Mutating a nanobody against a putative antitoxin

The target is the putative toxin-antitoxin system antitoxin component, TIGR02293 family, from Piscirickettsiaceae.

Target sequence: MGTVIDTSVWSVADIPRGGLRLLNEVERGFKHSTLKRVAEYSGVSQQSLIESLGLNRSTYNRRASVGRLNQDESDRLYRFTEVLSSAIELFEGDKLAAKNWLQSPVKGLGDRAPIDLIKTQAGSEMVLRLIGRLEDGVFT

Starting nanobody, numbered sequentially along the chain: QVQLVETGGGLVQPGGSLRLSCTASGFTLIDRVVTWYRQAPGKQRELVAVILKGGIITNYTDSVRGRFTISRDNTKNMVYLQMNSLKPEDTAVYYCNVRKLDSWGQGTQVTVSS

Co-folded model of the target and the binder:
Amino acid sequence: MGTVIDTSVWSVADIPRGGLRLLNEVERGFKHSTLKRVAEYSGVSQQSLIESLGLNRSTYNRRASVGRLNQDESDRLYRFTEVLSSAIELFEGDKLAAKNWLQSPVKGLGDRAPIDLIKTQAGSEMVLRLIGRLEDGVFT
Amino acid sequence: QVQLVETGGGLVQPGGSLRLSCTASGFTLIDRVVTWYRQAPGKQRELVAVILKGGIITNYTDSVRGRFTISRDNTKNMVYLQMNSLKPEDTAVYYCNVRKLDSWGQGTQVTVSS
């Protein structure tokens, strides 16, 4: 008997995929362990992800005793998770290819790696728009 | 029946070149993301290069960037990996893969040794 198991980053990291549940969870702050789960899913190290999100490493480490990230940290992690999910879809489920692309210089992003642009919402939106163009086969 | 076959491996001296081919039967490669992986003895399989559907967008792992080129020939239903400036560290079995179909070839051995 076969079972369909949701292995998406959303399910694995226990992040609500939208709506009021997502909003409430971001406002409360994601569980501190959420960043580790996203990192493990993506293959990007925890330290690299903390740096790419622009999080303060000492503050993040102290959050472990509280058990939750704050709202800003959670919103940044959500934006990375959106980019990660979209990149995996672009590579048709190949997480290694997606990770490699996220860490590689990309011409459409001024030869910067997508993971280096996710510190800001504007950068994350640039990356998501590029992924959308690549999925549609539209190139400029 | 869906099948991928890698060819073009061999023994080559450091600094040499090889071109690997990935051929498909039972489906077309043009509509697929195609990935080259390699595996050295005792090591995990690692990404080498990827080409998106449509054939324009490519990416590479850092250790081969600038030396390897992935391409496709739609008229022959083939994907290629041109490997230049080969190093002993490139010694491995090379596999092509279409992840969406969970389809792998048997691999082709590349050995770089003086």

All structures and binding outcomes described here come from computation, and none has been measured.

Variant 1. The first mutation changes valine 50 to isoleucine in the binder's CDR2. The starting design has no reliable placement on the target, so the valine's contacts are unknown. Predicted affinity is lower. The variant cannot be placed either, which leaves the cost of the extra carbon unexplained, and the starting sequence remains the working design.

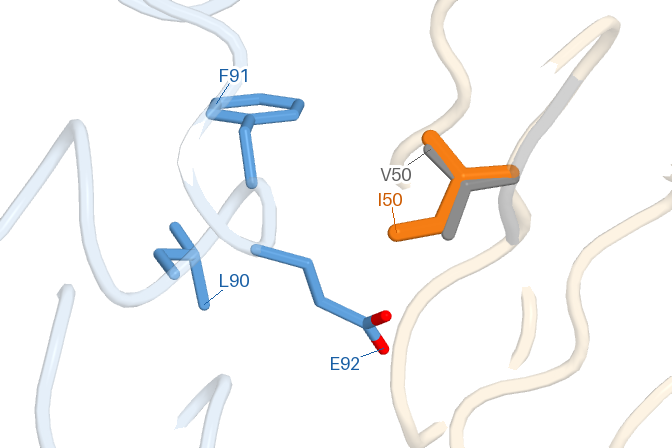
Valine 50 (gray) to isoleucine (orange), with target Leu90, Phe91 and Glu92 (blue) and the old binder laid onto the new pose. Here and below, any dashes link polar atoms that lie close in one sampled model; the text counts only contacts that most of the models share.

Variant 2. In CDR1, the mutation is valine 33 to serine, again at a residue with no known partners. The modelled interaction gets weaker, and valine stays. Serine is smaller and more polar, but without a dependable pose neither property can be tied to the loss.

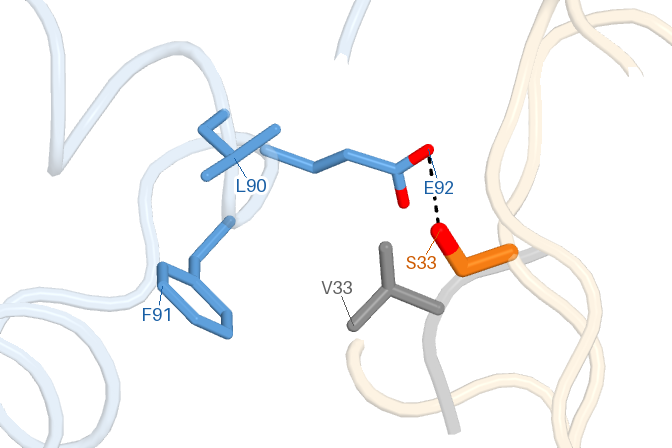
Valine 33 to serine, shown with target Leu90, Phe91 and Glu92.

Variant 3. Changing leucine 52 to alanine shortens a CDR2 side chain whose contacts are likewise undefined. This variant is predicted to bind worse and is set aside. Lost hydrophobic surface is a possible cause, though the complex is too uncertain to show it.

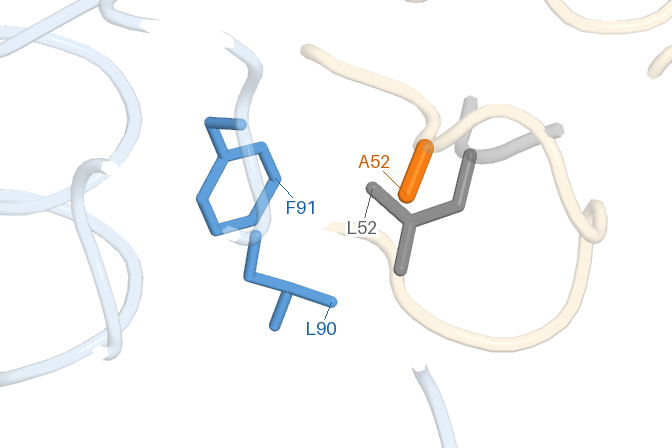
Leucine 52 to alanine, shown with target Leu90 and Phe91.

Variant 4. In CDR3, arginine 99 to asparagine replaces a long, charged residue that has no assignable contacts. Predicted affinity is far higher, and this becomes the working design. The binder now takes a well-defined pose, in which Asn99 hydrogen-bonds to the backbone of target Glu92 and Gly93 and rests against Asp94. Although this acidic loop might seem to call for arginine, a short amide probably fits its backbone better.

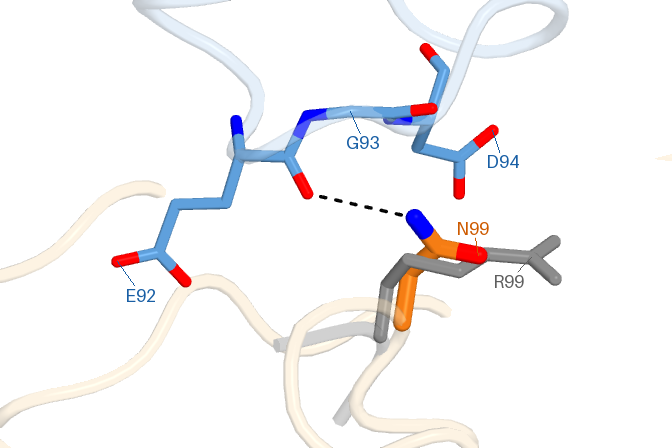
Arginine 99 to asparagine, shown with target Glu92, Gly93 and Asp94.

Variant 5. Next comes asparagine 59 to tyrosine in CDR2, where the asparagine hydrogen-bonds to target Asn100 and Ser104. The mutation is predicted to diminish binding sharply and is dropped. No reliable pose remains, perhaps because the ring cannot fit where the compact amide made its bonds.

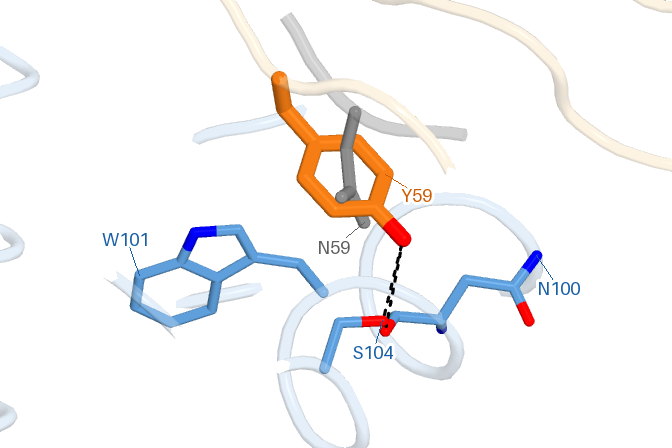
Asparagine 59 to tyrosine, shown with target Asn100, Trp101 and Ser104.

Variant 6. Asparagine 59 to lysine alters the same partner of target Asn100 and Ser104. The modelled interaction gets much weaker, so asparagine is retained. Once more the binder has no clear placement. Since a ring and a flexible cation both fare badly, the site seems to favor a short, neutral, polar side chain.

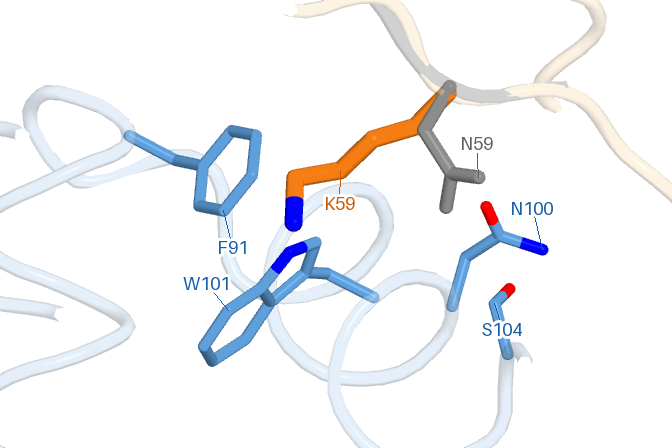
Asparagine 59 to lysine, laid onto the earlier design's pose, with target Phe91, Asn100, Trp101 and Ser104.

Variant 7. Isoleucine 57 to alanine trims a CDR2 residue that lies against target Leu134. The variant is predicted to bind more tightly and becomes the working design. Ala57 only grazes Leu134, while binder Leu52 now packs against it. Hydrogen bonds from binder Thr35 to target Asp94 and from the binder's Tyr60 backbone to target Asn100 are lost, as is binder Val50's contact with Ala97. The smaller residue may let Leu52 settle in well enough to outweigh these losses.

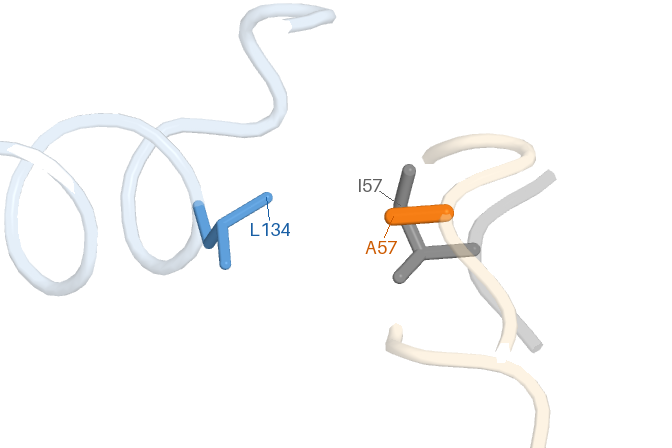
Isoleucine 57 to alanine, shown with target Leu134.

Variant 8. Valine 33 to proline changes a residue that sits against target Phe91 and Glu92 and hydrogen-bonds to Glu92 through its backbone. Predicted affinity is lower, and valine stays. Proline keeps the packing but, lacking a backbone NH, loses the bond, and the pose shifts. Binder Arg32 gains a salt bridge to Glu92, while Lys53 and Ile56 reach target Asp136 and Leu134, respectively. Binder Leu47 leaves target Asn100, and Asn59 and Arg65 lose their bonds to target Ser104. The cost may lie in this rearrangement more than in the backbone bond alone.

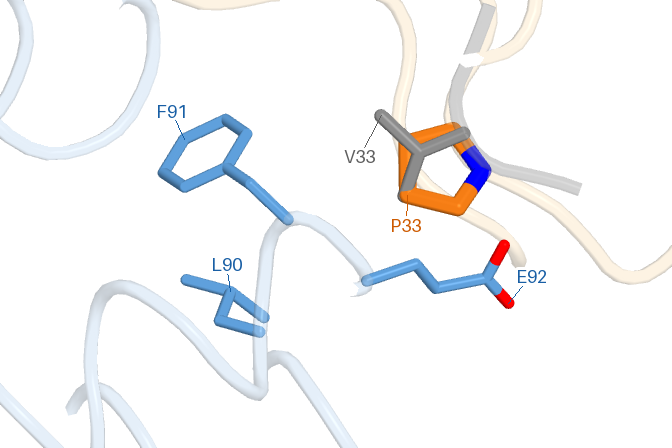
Valine 33 to proline, shown with target Leu90, Phe91 and Glu92.

Variant 9. Valine 33 to phenylalanine comes together with leucine 52 to valine. Val33 engages target Phe91 and Glu92, and Leu52 nestles against Leu90, Phe91 and Leu134. This variant is predicted to bind far worse and is discarded. Its pose is uncertain. The ring may crowd the interface, or the shorter residue 52 may underfill the hydrophobic patch, but the effects cannot be separated.

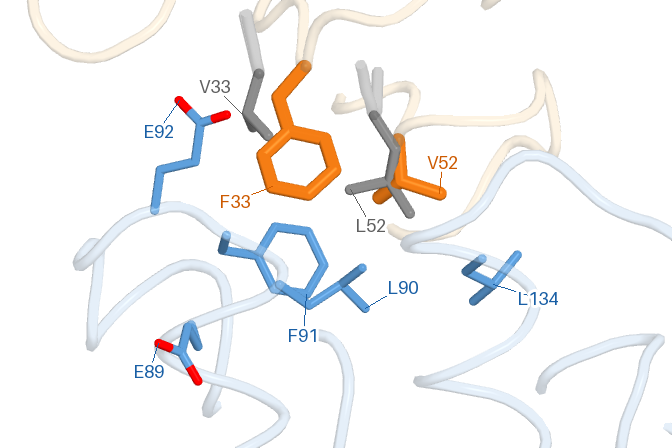
Valine 33 to phenylalanine and leucine 52 to valine, with target Glu89, Leu90, Phe91, Glu92 and Leu134.

Variant 10. In the binder's CDR3, lysine 100 to arginine exchanges a side chain lying along target Glu92. Predicted affinity is about the same, so the working design keeps lysine. Arginine preserves that contact and adds a salt bridge to target Glu89. Such bridges often bring little, since both charges give up favorable interactions with water, and that may apply here.

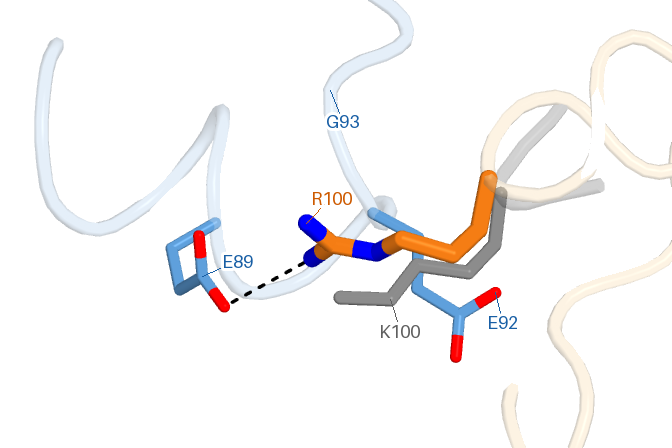
Lysine 100 to arginine, shown with target Glu89, Glu92 and Gly93.

Variant 11. Isoleucine 56 to tyrosine enlarges a CDR2 residue in contact with target Phe139. The modelled interaction is essentially unchanged in strength, and the mutation is not kept. Tyrosine only brushes Gly137 and Phe139. Target Asn100 trades its hydrogen bond with binder Asn59 for one with the Tyr60 backbone, plausibly an even exchange.

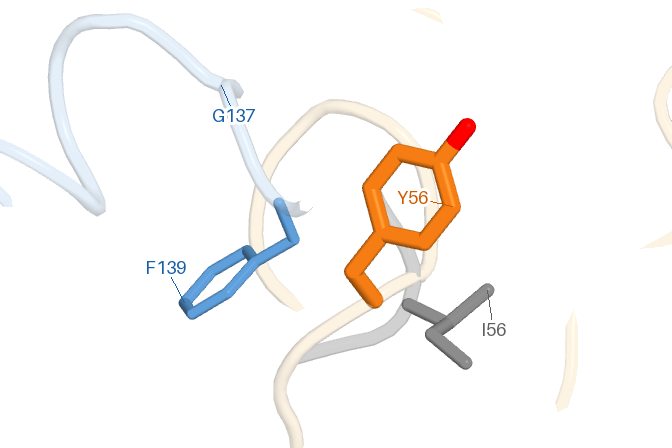
Isoleucine 56 to tyrosine, shown with target Gly137 and Phe139.

Variant 12. Arginine 32 to histidine in CDR1 is paired with glycine 54 to arginine in CDR2. Arg32 scarcely reaches target Glu92, and Gly54 has no consistent partner. Together the mutations are predicted to boost binding, and both enter the working design. His32 still only skims Glu92, and Arg54 makes no lasting contact. The contacts do not explain the gain, and neither mutation can be credited alone.

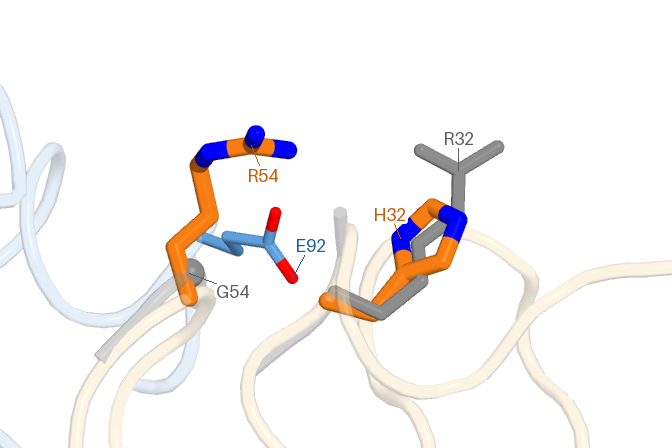
Arginine 32 to histidine and glycine 54 to arginine, shown with target Glu92.

Variant 13. Lysine 100 to proline replaces the CDR3 side chain that leans on target Glu92. The variant is predicted to bind far more weakly, so lysine stays. Proline hardly meets Glu92, although binder Lys53 gains a salt bridge to it. Lysine and arginine both offer length and positive charge, and losing these probably matters. Proline may also strain the loop beside binder Asn99.

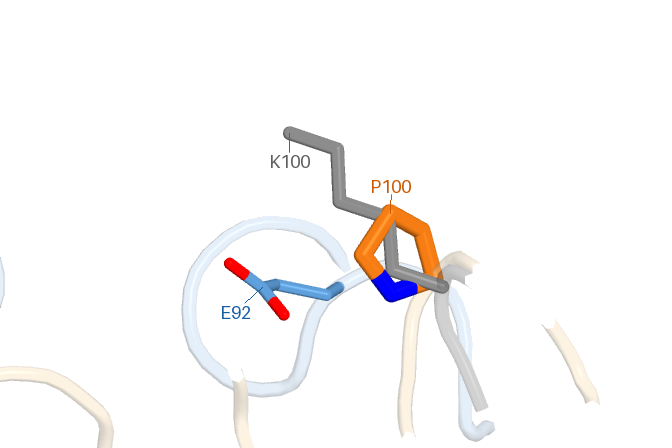
Lysine 100 to proline, shown with target Glu92.

Variant 14. Isoleucine 56 to alanine shortens a residue that, in the current working design, has no persistent target contact. Predicted affinity holds about level, and isoleucine is retained. Ala56 sits against target Gly137. Taken with the tyrosine result, this suggests that side-chain size matters little here.

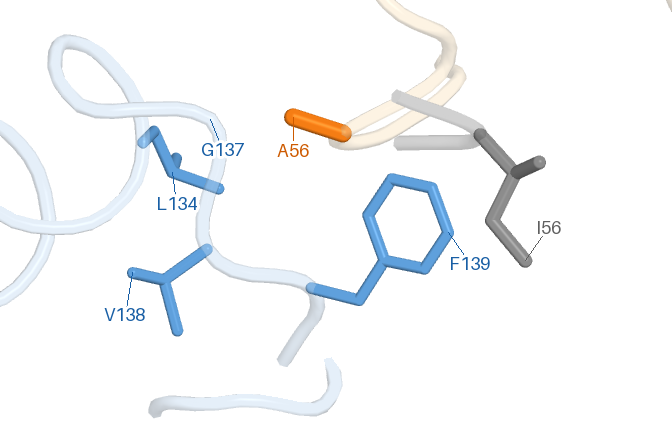
Isoleucine 56 to alanine, with target Leu134, Gly137, Val138 and Phe139 and the old binder laid onto the new pose.

Variant 15. Valine 50 to threonine puts a hydroxyl in place of a methyl on a residue touching target Phe91. The variant is predicted to bind about as well and is not adopted. Threonine keeps the contact, probably because it has nearly valine's shape. Size may count for more than polarity, although the larger isoleucine was tried only in the starting design.

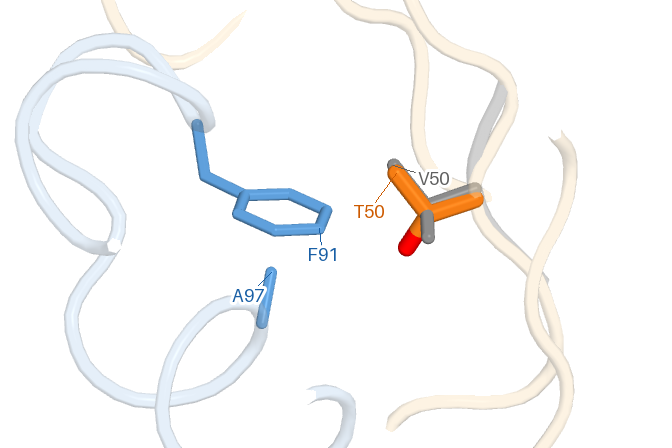
Valine 50 to threonine, shown with target Phe91 and Ala97.

Variant 16. Valine 33 to proline is now combined with isoleucine 56 to alanine. Val33 contacts target Phe91 and Glu92, with its backbone bond to Glu92, while Ile56 has no stable partner. Predicted affinity shows little change, and the working design stands. Pro33 keeps the packing without the bond, and Ala56 meets target Gly137. Binder His32 now packs against and hydrogen-bonds to Glu92, and Lys53 bonds to the backbone of target Glu135. His32, absent from variant 8, may compensate for proline, but no variant isolates this.

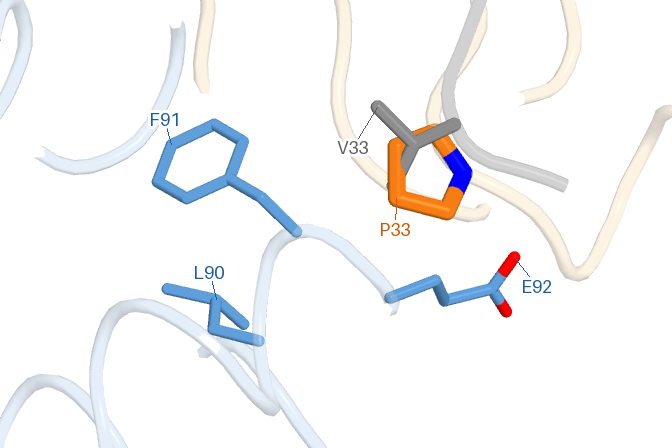
Valine 33 to proline, shown with target Leu90, Phe91 and Glu92.

Variant 17. Valine 33 to glutamate is paired with leucine 52 to alanine. Both original residues touch target Phe91, with Val33 also engaging Glu92, and Leu52 reaching Leu90 and Leu134. The modelled interaction gets far weaker, and neither mutation is kept. No trustworthy pose emerges. Glutamate may repel Glu92, and alanine may leave the hydrophobic patch uncovered, but their shares of the loss are unknown.

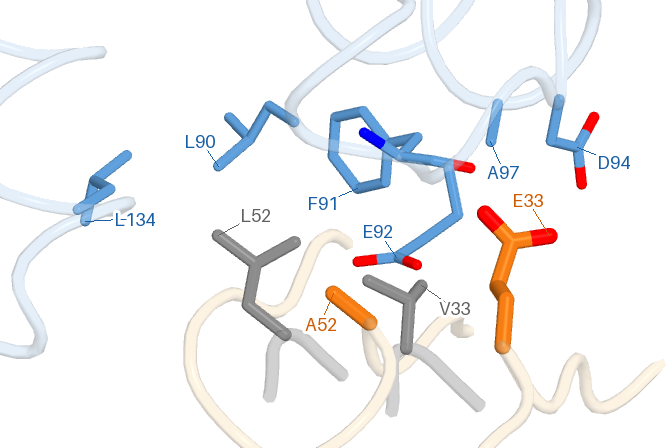
Valine 33 to glutamate and leucine 52 to alanine, with target Leu90, Phe91, Glu92, Asp94, Ala97 and Leu134.

The best design overall is variant 12, which is predicted to bind far better than the start and has a confidently modelled interface. It carries arginine 32 to histidine, glycine 54 to arginine, isoleucine 57 to alanine and arginine 99 to asparagine.

Final sequence: QVQLVETGGGLVQPGGSLRLSCTASGFTLIDHVVTWYRQAPGKQRELVAVILKRGIATNYTDSVRGRFTISRDNTKNMVYLQMNSLKPEDTAVYYCNVNKLDSWGQGTQVTVSS

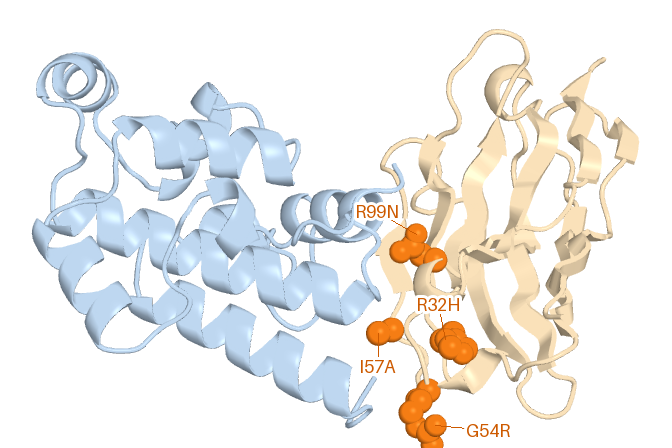
The whole final complex, with the target pale blue, the binder pale orange and side chains that differ from the start as orange spheres.

At the target loop from Glu92 to Asp94, the predictions favor a short amide at binder position 99 to bond with the backbone, and a long, positive lysine or arginine at 100. Around target Leu90, Phe91 and Leu134, they favor leucine at binder position 52, valine at 33, a valine-sized residue at 50 and a small alanine at 57. His32 and Arg54 are favored as a pair, while position 56 tolerates varied sizes.

Binder position 59 is best left as asparagine, which in the final model rests on target Trp101 and bonds to Ser104. Framework residues, never mutated here, complete the interface: Tyr37 bonds to target Asp94, Leu47 lies against target Ala97 and Asn100, the Tyr60 backbone bonds to that same Asn100, and Arg65 engages target Ser104 and Pro105.

The predictions argue against arginine at binder position 99, tyrosine or lysine at 59, proline at 100, and shortening Leu52 while placing a bulky or acidic residue at 33.